Substitutions in a nanobody designed against 5-hydroxyisourate hydrolase

The target was 5-hydroxyisourate hydrolase from Basidiomycota, with the sequence: MPPARPPQSPITCHVLDSTSGKPAPDMRIRLDRLNTTGFVLQSQGVTDNDGRCSTLLPPGTVLEVGIFKITFFTSEYFTKRGILSFYPFVEIPFEVKSAEEHYHIPCLLSPYSYTTYRGS

The starting nanobody, numbered sequentially along its chain, was: QVQLVESGGGLVQAGGSLRLSCGASGTISSDYDMGWYRQASGKQRELVASIFIIGITMYADSVKGRFTISRDNAKNTVYLQMNSLKPEDTAVYYCKAERDTRYGYDPYWGQGTQVTVSS

This is the structural model for those sequences.
């Protein structure tokens, strides 16, 4: 039997500093959805001490199919720490193809590169 | 539902090497990000190394160049090769498996294996 837990937020993210192997806390995050006029703000959040943000949408939110984008405000994050970096921010678009799936967007971040991947 | 079992710990002299293994029950190693953590007596548990499902690795600064994490998905096993060991590496080493699902973040931990490095 599956655990008796309510679903969490349908869109979550995680930021890790790939040069130190540590989470990236206190990073501002923005979620947008594409409509006919462009990307429209859906939510904002901040990564916690584990580098995670799971509060962008309420738990149990029914996602609409479509294109979303998470923006990680990476330049702010590095500047507060006195670190020179290349990207003003990192944007990762992704497509929601099923309203019932969970979409987790990891960002493995360094000052001059980043990597994201689709988990299972 | 997932059980992790570490092995390979023991007593070793400084400068020596050990290889830790983390065996998992079920099909976990290809679907989970895996990591090694350690906890020295009286200290907080800290990340040592991670290996993500896409094969990228990360290391704590204190172990870079000395430790190597790897995984063998066919054997459902994650390894930590520890070279040039120092007394500061003495700790209980824990294997962790994690992923984010629609039901939350629910990591699995092994019971730990003791590594003791004598001078």
């Amino acid at each position: 039997m599956p655990p008796a837990r309510p679903p969490q937020s349908p869109i979550t993210c995680h930021v890790l500093d790939s040069t130190s192997g540590k989470p990236a806390p206190d990073m501002r995050i923005r979620l947008d959805r594409l409509n006919t006029t462009g990307f429209v703000l859906q939510s904002q959040g901040v990564t916690d001490n584990d580098g995670r943000c799971s509060t962008l949408l309420p738990p149990g939110t029914v996602l609409e199919v479509g294109i979303f984008k998470i923006t990680f405000f990476t330049s702010e994050y590095f500047t507060k720490r006195g670190i020179l970096s290349f990207y003003p921010f990192v944007e990762i678009p992704f497509e929601v193809k099923s309203a019932e799936e969970h979409y987790h967007i990891p960002c493995l971040l360094s000052p001059y590169s980043y990597t994201t991947y689709r988990g299972s | 539902q997932v059980q992790l079992v570490e092995s390979g710990g023991g007593l070793v002299q400084a400068g020596g090497s050990l290889r830790l293994s983390c065996g998992a029950s079920g099909t976990i190693s290809s679907d989970y990000d895996m990591g090694w953590y350690r906890q020295a007596s009286g200290k907080q548990r800290e990340l040592v190394a991670s290996i993500f499902i896409i094969g990228i690795t990360m290391y704590a600064d204190s172990v870079k160049g000395r430790f190597t994490i790897s995984r063998d998905n066919a054997k459902n096993t994650v390894y930590l090769q520890m070279n040039s060991l120092k007394p500061e590496d003495t700790a209980v080493y824990y294997c962790k498996a994690e992923r984010d699902t629609r039901y939350g973040y629910d990591p699995y931990w092994g019971q730990g294996t003791q590594v003791t490095v004598s001078s």

All structures and effects on binding were predicted by computation, and none was determined by experiment.

With S30A and D31I in CDR1 and R99L in CDR3, the binder was predicted to bind more tightly. Ala30 gained a contact with the target's Gly119, and Ile31 formed a backbone-to-backbone hydrogen bond with the terminal Ser120, which Asp31 had only grazed. Leu99 made no lasting contact. The pose shifted, bringing the binder's Tyr32 against the target's His104 and Pro106, while the binder's Asp100 lost its salt bridge to Arg52. Anchoring the target's C-terminus may have helped, although no substitution could be credited individually. This variant became the working design.

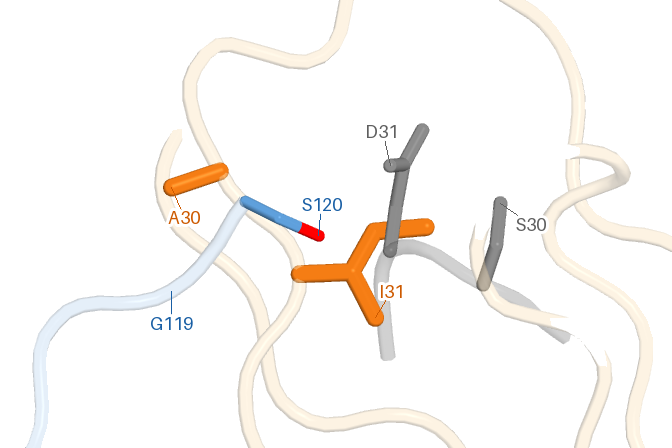
D31I and S30A near the target's Gly119 and Ser120, with old side chains in gray, new ones in orange and target residues in blue. Only one of the repeated predictions is pictured each time, with dashes for its possible hydrogen bonds; the text goes by what most predictions agree on, which may be fewer bonds.

When I53E in CDR2 and E98Y in CDR3 were introduced into the working design, predicted binding was greatly weakened, and the complex could not be modelled reliably. Ile53 had rested against the target's Tyr117, Gly119 and Ser120, and Glu98 had formed a salt bridge with its Arg52. Replacing a nonpolar contact with a charge, or removing the ion pair, could have been responsible. Both were discarded.

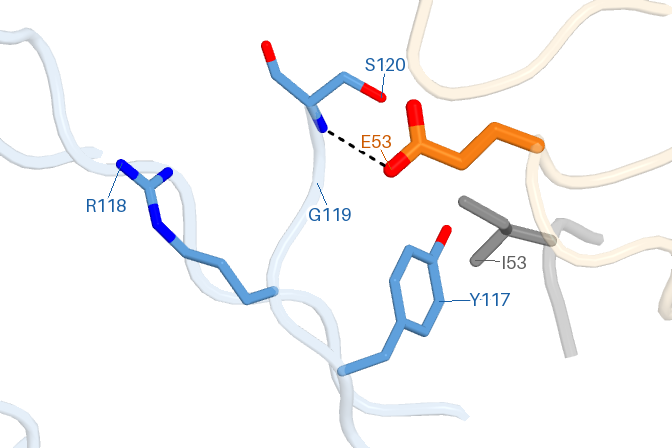
I53E beside target residues Tyr117 to Ser120.

Introduced together, A30S, I54S and Y103S were a predicted setback for binding and were not kept. Ser30 still touched the target's Gly119, but Ser54 in CDR2 only brushed Thr115 and Tyr117, where isoleucine had packed. Ser103 in CDR3 kept the backbone hydrogen bond to the target's Arg5 but lost the tyrosine's contacts with Met1, Pro2 and Pro3. Reduced nonpolar contact was a plausible cause.

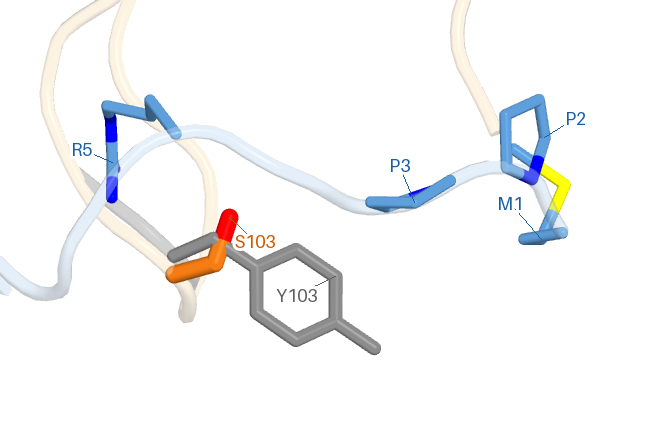
Y103S with the target's Met1, Pro2, Pro3 and Arg5.

Following Y103F alone, the target was expected to be bound about as well as by the working design. Phenylalanine preserved the backbone hydrogen bond to the target's Arg5 and the contact with Pro2, though not those with Met1 and Pro3. The hydroxyl therefore seemed dispensable while an aromatic ring remained. Tyr103 was retained.

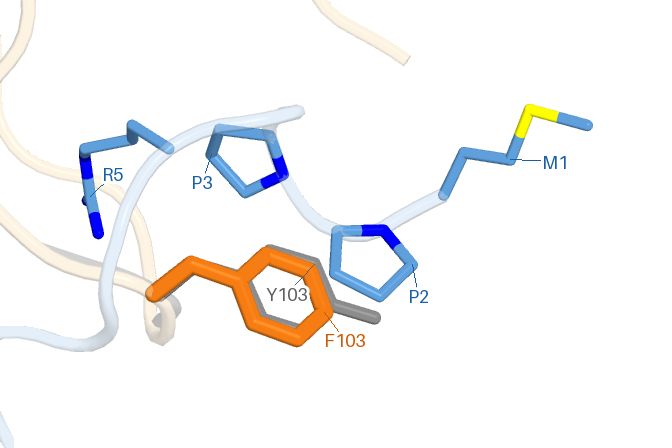
Y103F with the target's N-terminal residues Met1 to Pro3 and Arg5.

Comparing D106T in CDR3 with the working design gave a much worse prediction, with no dependable binding pose. Asp106 had formed a salt bridge with the target's Arg5 and a hydrogen bond with Gln8. Threonine is uncharged and cannot make that ion pair, so the loop may have lost an anchor. The aspartate stayed.

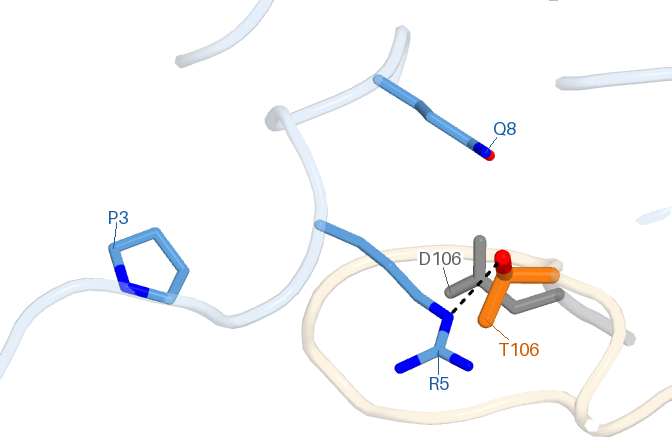
D106T near the target's Pro3, Arg5 and Gln8.

For Y103G with Y105L, the computed change in binding was a large decrease, and the binder's placement became uncertain. Tyr103 had covered the target's first three residues, while Tyr105 had lain against His104 and bonded through its backbone to Gln8. Removing both rings probably cost contact surface, and glycine may also have loosened CDR3. Neither was carried forward.

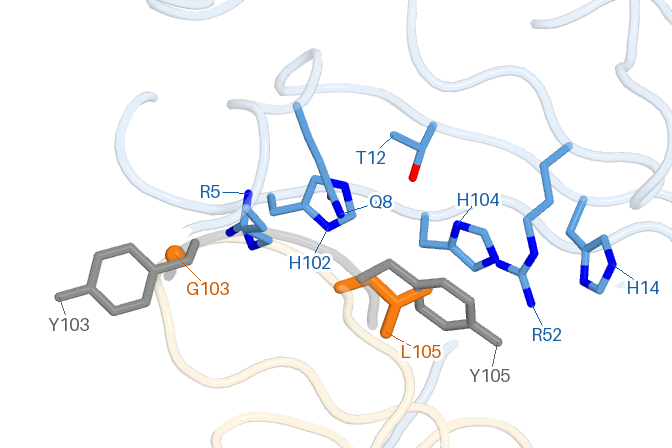
Y105L and Y103G among target residues including Arg5, Gln8, His14 and His104.

With D106E, the binder appeared in the model to bind less tightly. Despite its unchanged charge, glutamate lost the salt bridge to the target's Arg5 and scarcely reached Gln8. The binder's Tyr103 also moved from Met1, Pro2 and Pro3 onto Arg5. The site thus seemed to depend on the shorter reach of aspartate, which was retained.

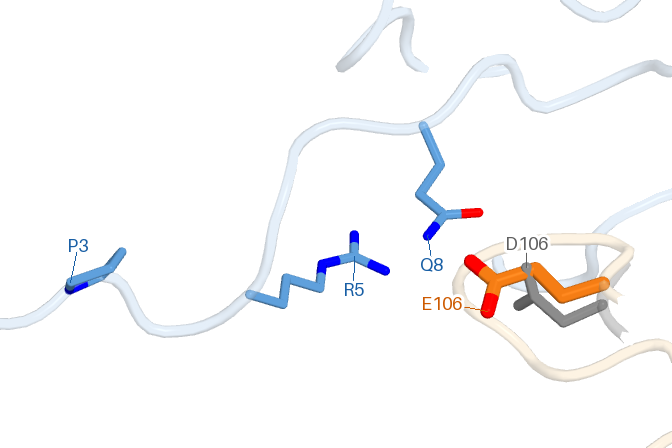
D106E with the target's Pro3, Arg5 and Gln8.

When I31M was introduced into CDR1, predicted binding fell sharply and no trustworthy pose emerged. Ile31 had bonded to the target's Ser120 through its backbone, which methionine could equally do, so the contacts did not explain the result. The branched isoleucine may have held the loop in a more suitable shape, and it was kept.

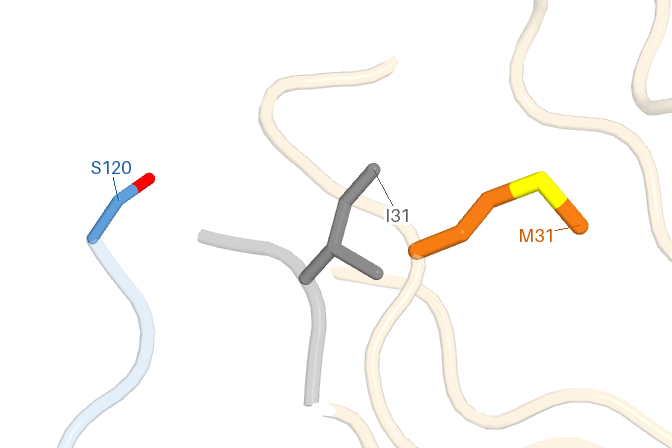
I31M beside the target's Ser120.

Introduced into CDR3, D100S, Y103S and D106L were together unfavorable for predicted binding. Ser100 still touched the target's His102 but lacked the aspartate's hydrogen bond to it and its salt bridge to Arg118. Ser103 left the target's N-terminus, and Leu106 lay against Arg5 without pairing with its charge. A new salt bridge from the binder's Arg102 to the target's Glu100 apparently did not compensate, and the set was dropped.

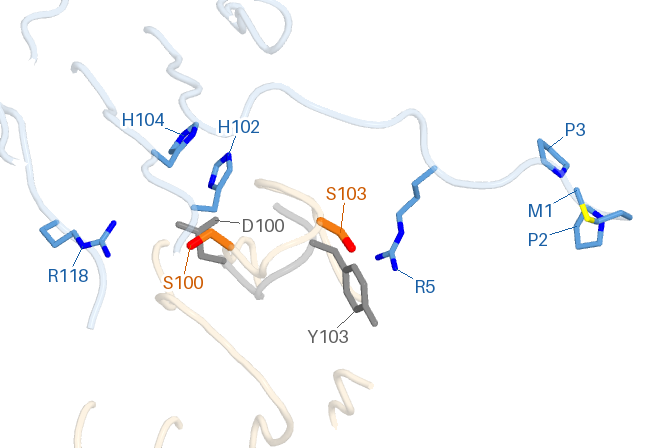
Y103S and D100S with target residues including Pro2, Arg5, His102 and Arg118.

Following D100G, Y103T and G104N, the target was expected to be bound far less well, and the modelled complex was unreliable. The substitutions removed the carboxylate that had engaged the target's His102 and Arg118, and the ring that had covered its N-terminus. Gly104 had made only glancing contacts, but may have allowed a turn that asparagine did not. These effects could not be separated, and the working design was unchanged.

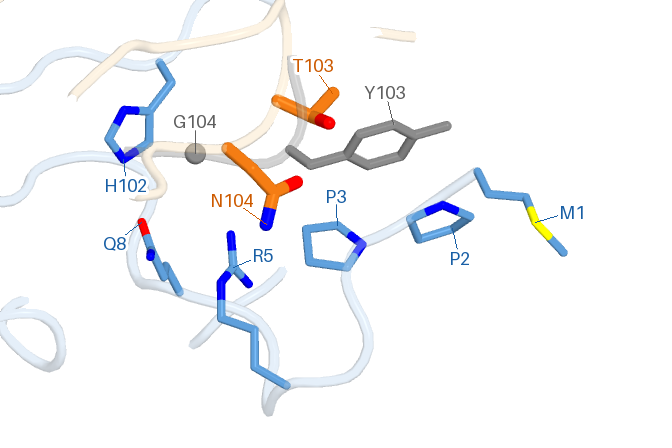
Y103T and G104N, laid onto the earlier design's pose, near target residues including Arg5, Gln8 and His102.

Comparing I53L, I54K and T101S jointly with the working design gave a far poorer prediction, without a credible pose. The two CDR2 isoleucines had both touched the target's Tyr117, whereas Thr101 in CDR3 had hardly met His102. A lysine charge beside the aromatic ring was one possible cause, and the altered branching at position 53 another. All three were discarded.

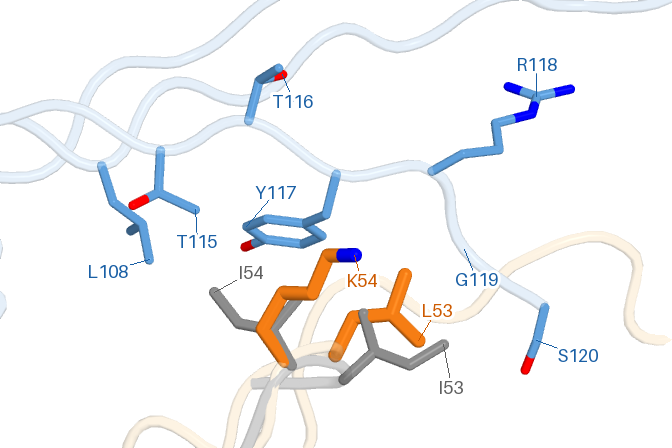
I53L and I54K, laid onto the earlier design's pose, with the target's Leu108 and Thr115 to Ser120.

For E98W, the computed change in binding was a decrease. Tryptophan lay against the target's Arg52 in place of the glutamate's salt bridge. The binder's Asp100 gained a hydrogen bond to the backbone of His104, while its Met58 lost contact with Ser18. A bulky ring seemed a poorer partner for this arginine than a polar group, and Glu98 remained.

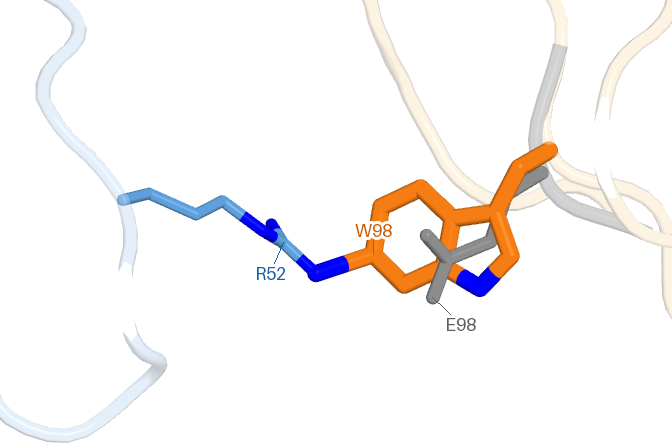
E98W beside the target's Arg52.

With I54S and M58Y in CDR2, the binder was predicted to bind much less tightly, and its position was poorly defined. Ile54 had contacted the target's Thr115 and Tyr117, and Met58 had fitted against the loop residues Ser18 and Gly21. A rigid tyrosine may have suited that loop less well than flexible methionine, though the serine could also have contributed. Neither was adopted.

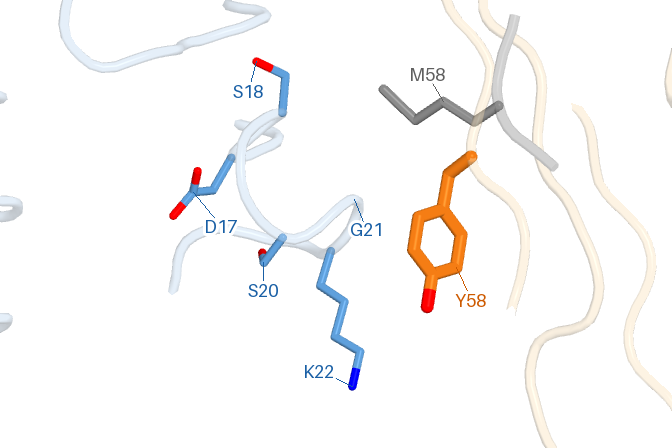
M58Y beside target residues including Ser18, Ser20 and Gly21.

When I54P was introduced alone, predicted binding was greatly improved. The contacts offered little explanation, since proline made no stable contact where isoleucine had touched the target's Thr115 and Tyr117. The binder's Ile56 took over at Thr115, but Ile53 lost Gly119 and Ser120, and Asp106 lost its hydrogen bond to Gln8. Proline restricts the backbone and may have fixed CDR2 in a favorable conformation, which serine and lysine would not do. This variant became the working design.

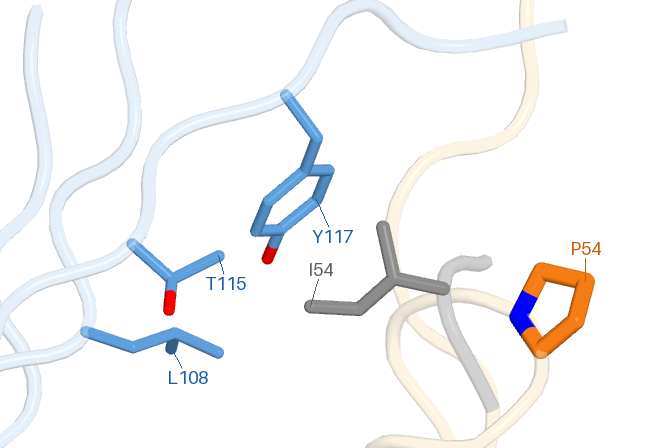
I54P with the target's Leu108, Thr115 and Tyr117.

Introduced into this binder, I53G and E98N were a predicted improvement. Gly53 largely withdrew from the target's Tyr117, and Asn98 replaced the salt bridge to Arg52 with a hydrogen bond. The binder's Pro54 and the backbone of Tyr32 now engaged Tyr117, while Asp33 and Phe52 released it, and Tyr105 gained a hydrogen bond to the target's His14. Removing a side chain may have let the loops resettle, although neither substitution was tested alone here. Both entered the working design.

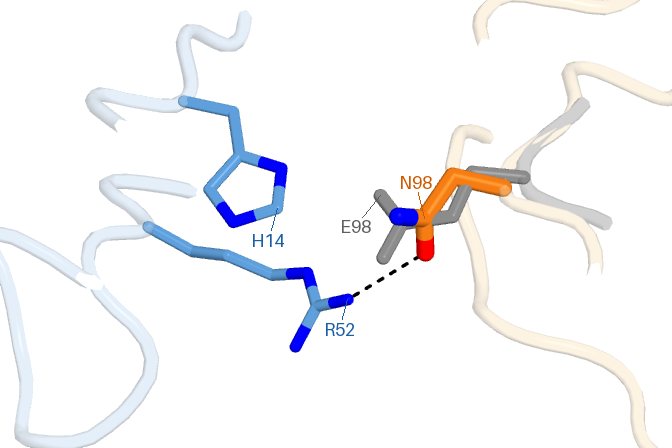
E98N with the target's His14 and Arg52.

Following D33E in CDR1 and G53I in CDR2, the target was expected to be bound far worse, and no pose could be assigned with confidence. Both original residues had only skimmed the target's Tyr117. Enlarging them may have crowded that ring in the rearranged interface, even though isoleucine had occupied position 53 earlier. The pair was dropped.

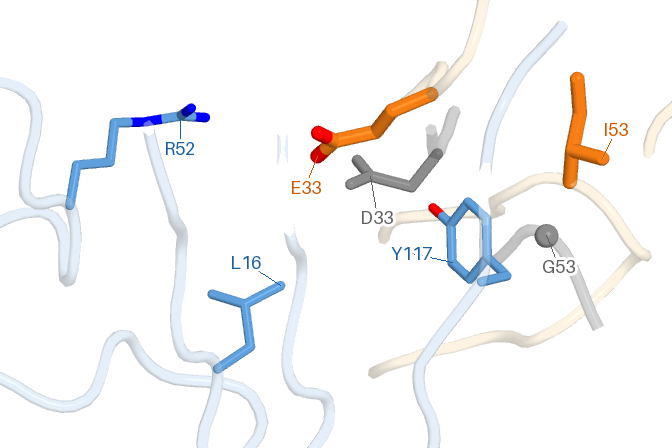
G53I and D33E near the target's Leu16, Arg52 and Tyr117.

Comparing Y103R and Y105L with the working design gave a markedly worse prediction. Both backbone hydrogen bonds, to the target's Arg5 and Gln8, survived. However, Arg103 lost the contact with Pro2 and brought a positive charge near Arg5, while Leu105 kept His104 but lost Arg52 and all contact with His14. The binder's Pro107 also left Arg52. The tyrosine side chains therefore seemed to matter, at least as a pair, and both were kept.

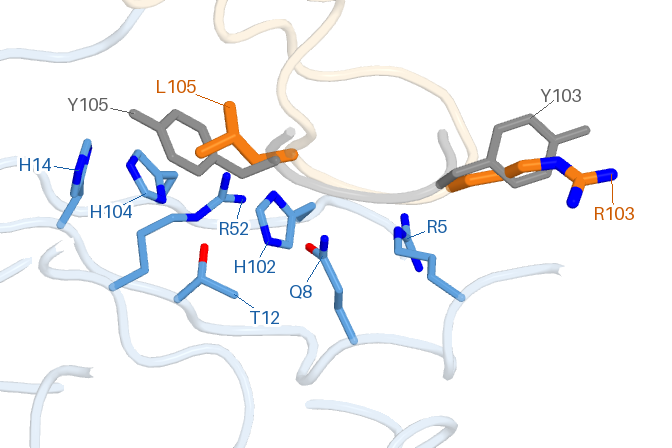
Y105L and Y103R with target residues including Arg5, His14, Arg52 and His104.

For G53T, the computed change in binding was a large decrease. Threonine gained contact with the target's Tyr117, but the binder's Met58 lost Gly21 and Asn98 lost its hydrogen bond to Arg52. Even a modest side chain here may have displaced the binder enough to break distant contacts. Gly53 was retained.

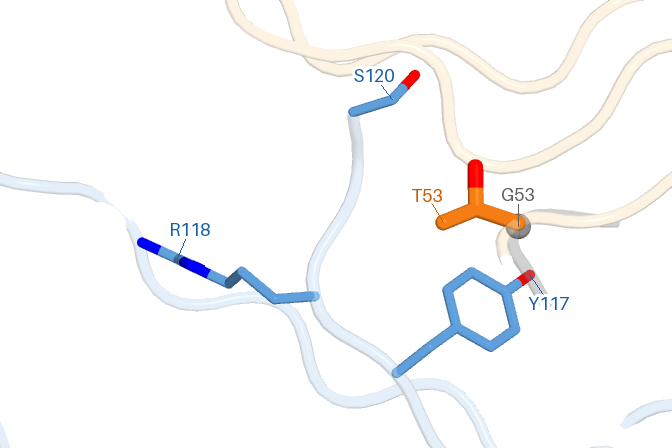
G53T with the target's Tyr117, Arg118 and Ser120.

The best design carried S30A, D31I, I53G, I54P, E98N and R99L. It was predicted to bind far better than the starting nanobody, with a confidently modelled interface, and its sequence was: QVQLVESGGGLVQAGGSLRLSCGASGTISAIYDMGWYRQASGKQRELVASIFGPGITMYADSVKGRFTISRDNAKNTVYLQMNSLKPEDTAVYYCKANLDTRYGYDPYWGQGTQVTVSS

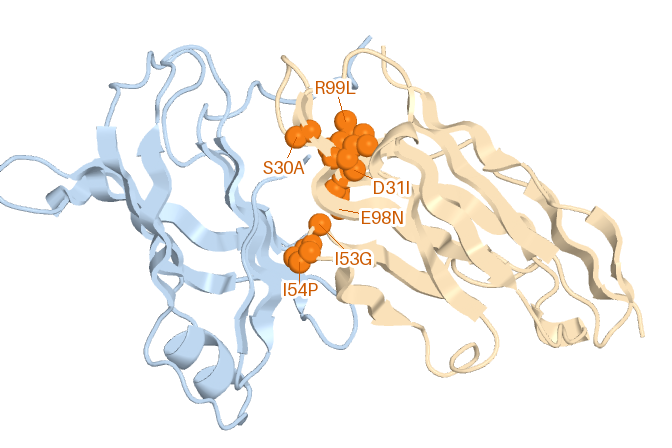
The final complex, with the target in pale blue, the binder in pale orange and side chains differing from the start as orange spheres.

Overall, the predictions favored a binder that held both ends of the target and the strands between them. At the target's C-terminus, they favored Ala30 against Gly119, branched Ile31 bonded to Ser120, and Pro54 against Tyr117 with glycine beside it at position 53. Across the strands, the binder's Tyr32 covered His104 and Pro106, and Tyr105 reached His14, Arg52 and His104. Nonpolar Phe52, Ile56 and Met58 met Leu16 and Leu108, Thr115, and the Gly21 loop, respectively. Polar side chains suited position 98, facing the target's Arg52, and aspartate suited position 100, facing His102. The target's N-terminus favored an aromatic ring at binder position 103 and aspartate at 106 to pair with Arg5.

The predictions argued against methionine at 31, a bulky aromatic at 98, any tested replacement of Asp106, and a side chain at 53 once Pro54 and Asn98 were in place. Serine or lysine at 54, tyrosine at 58 and loss of the rings at 103 and 105 were also disfavored, though only in combination with other substitutions.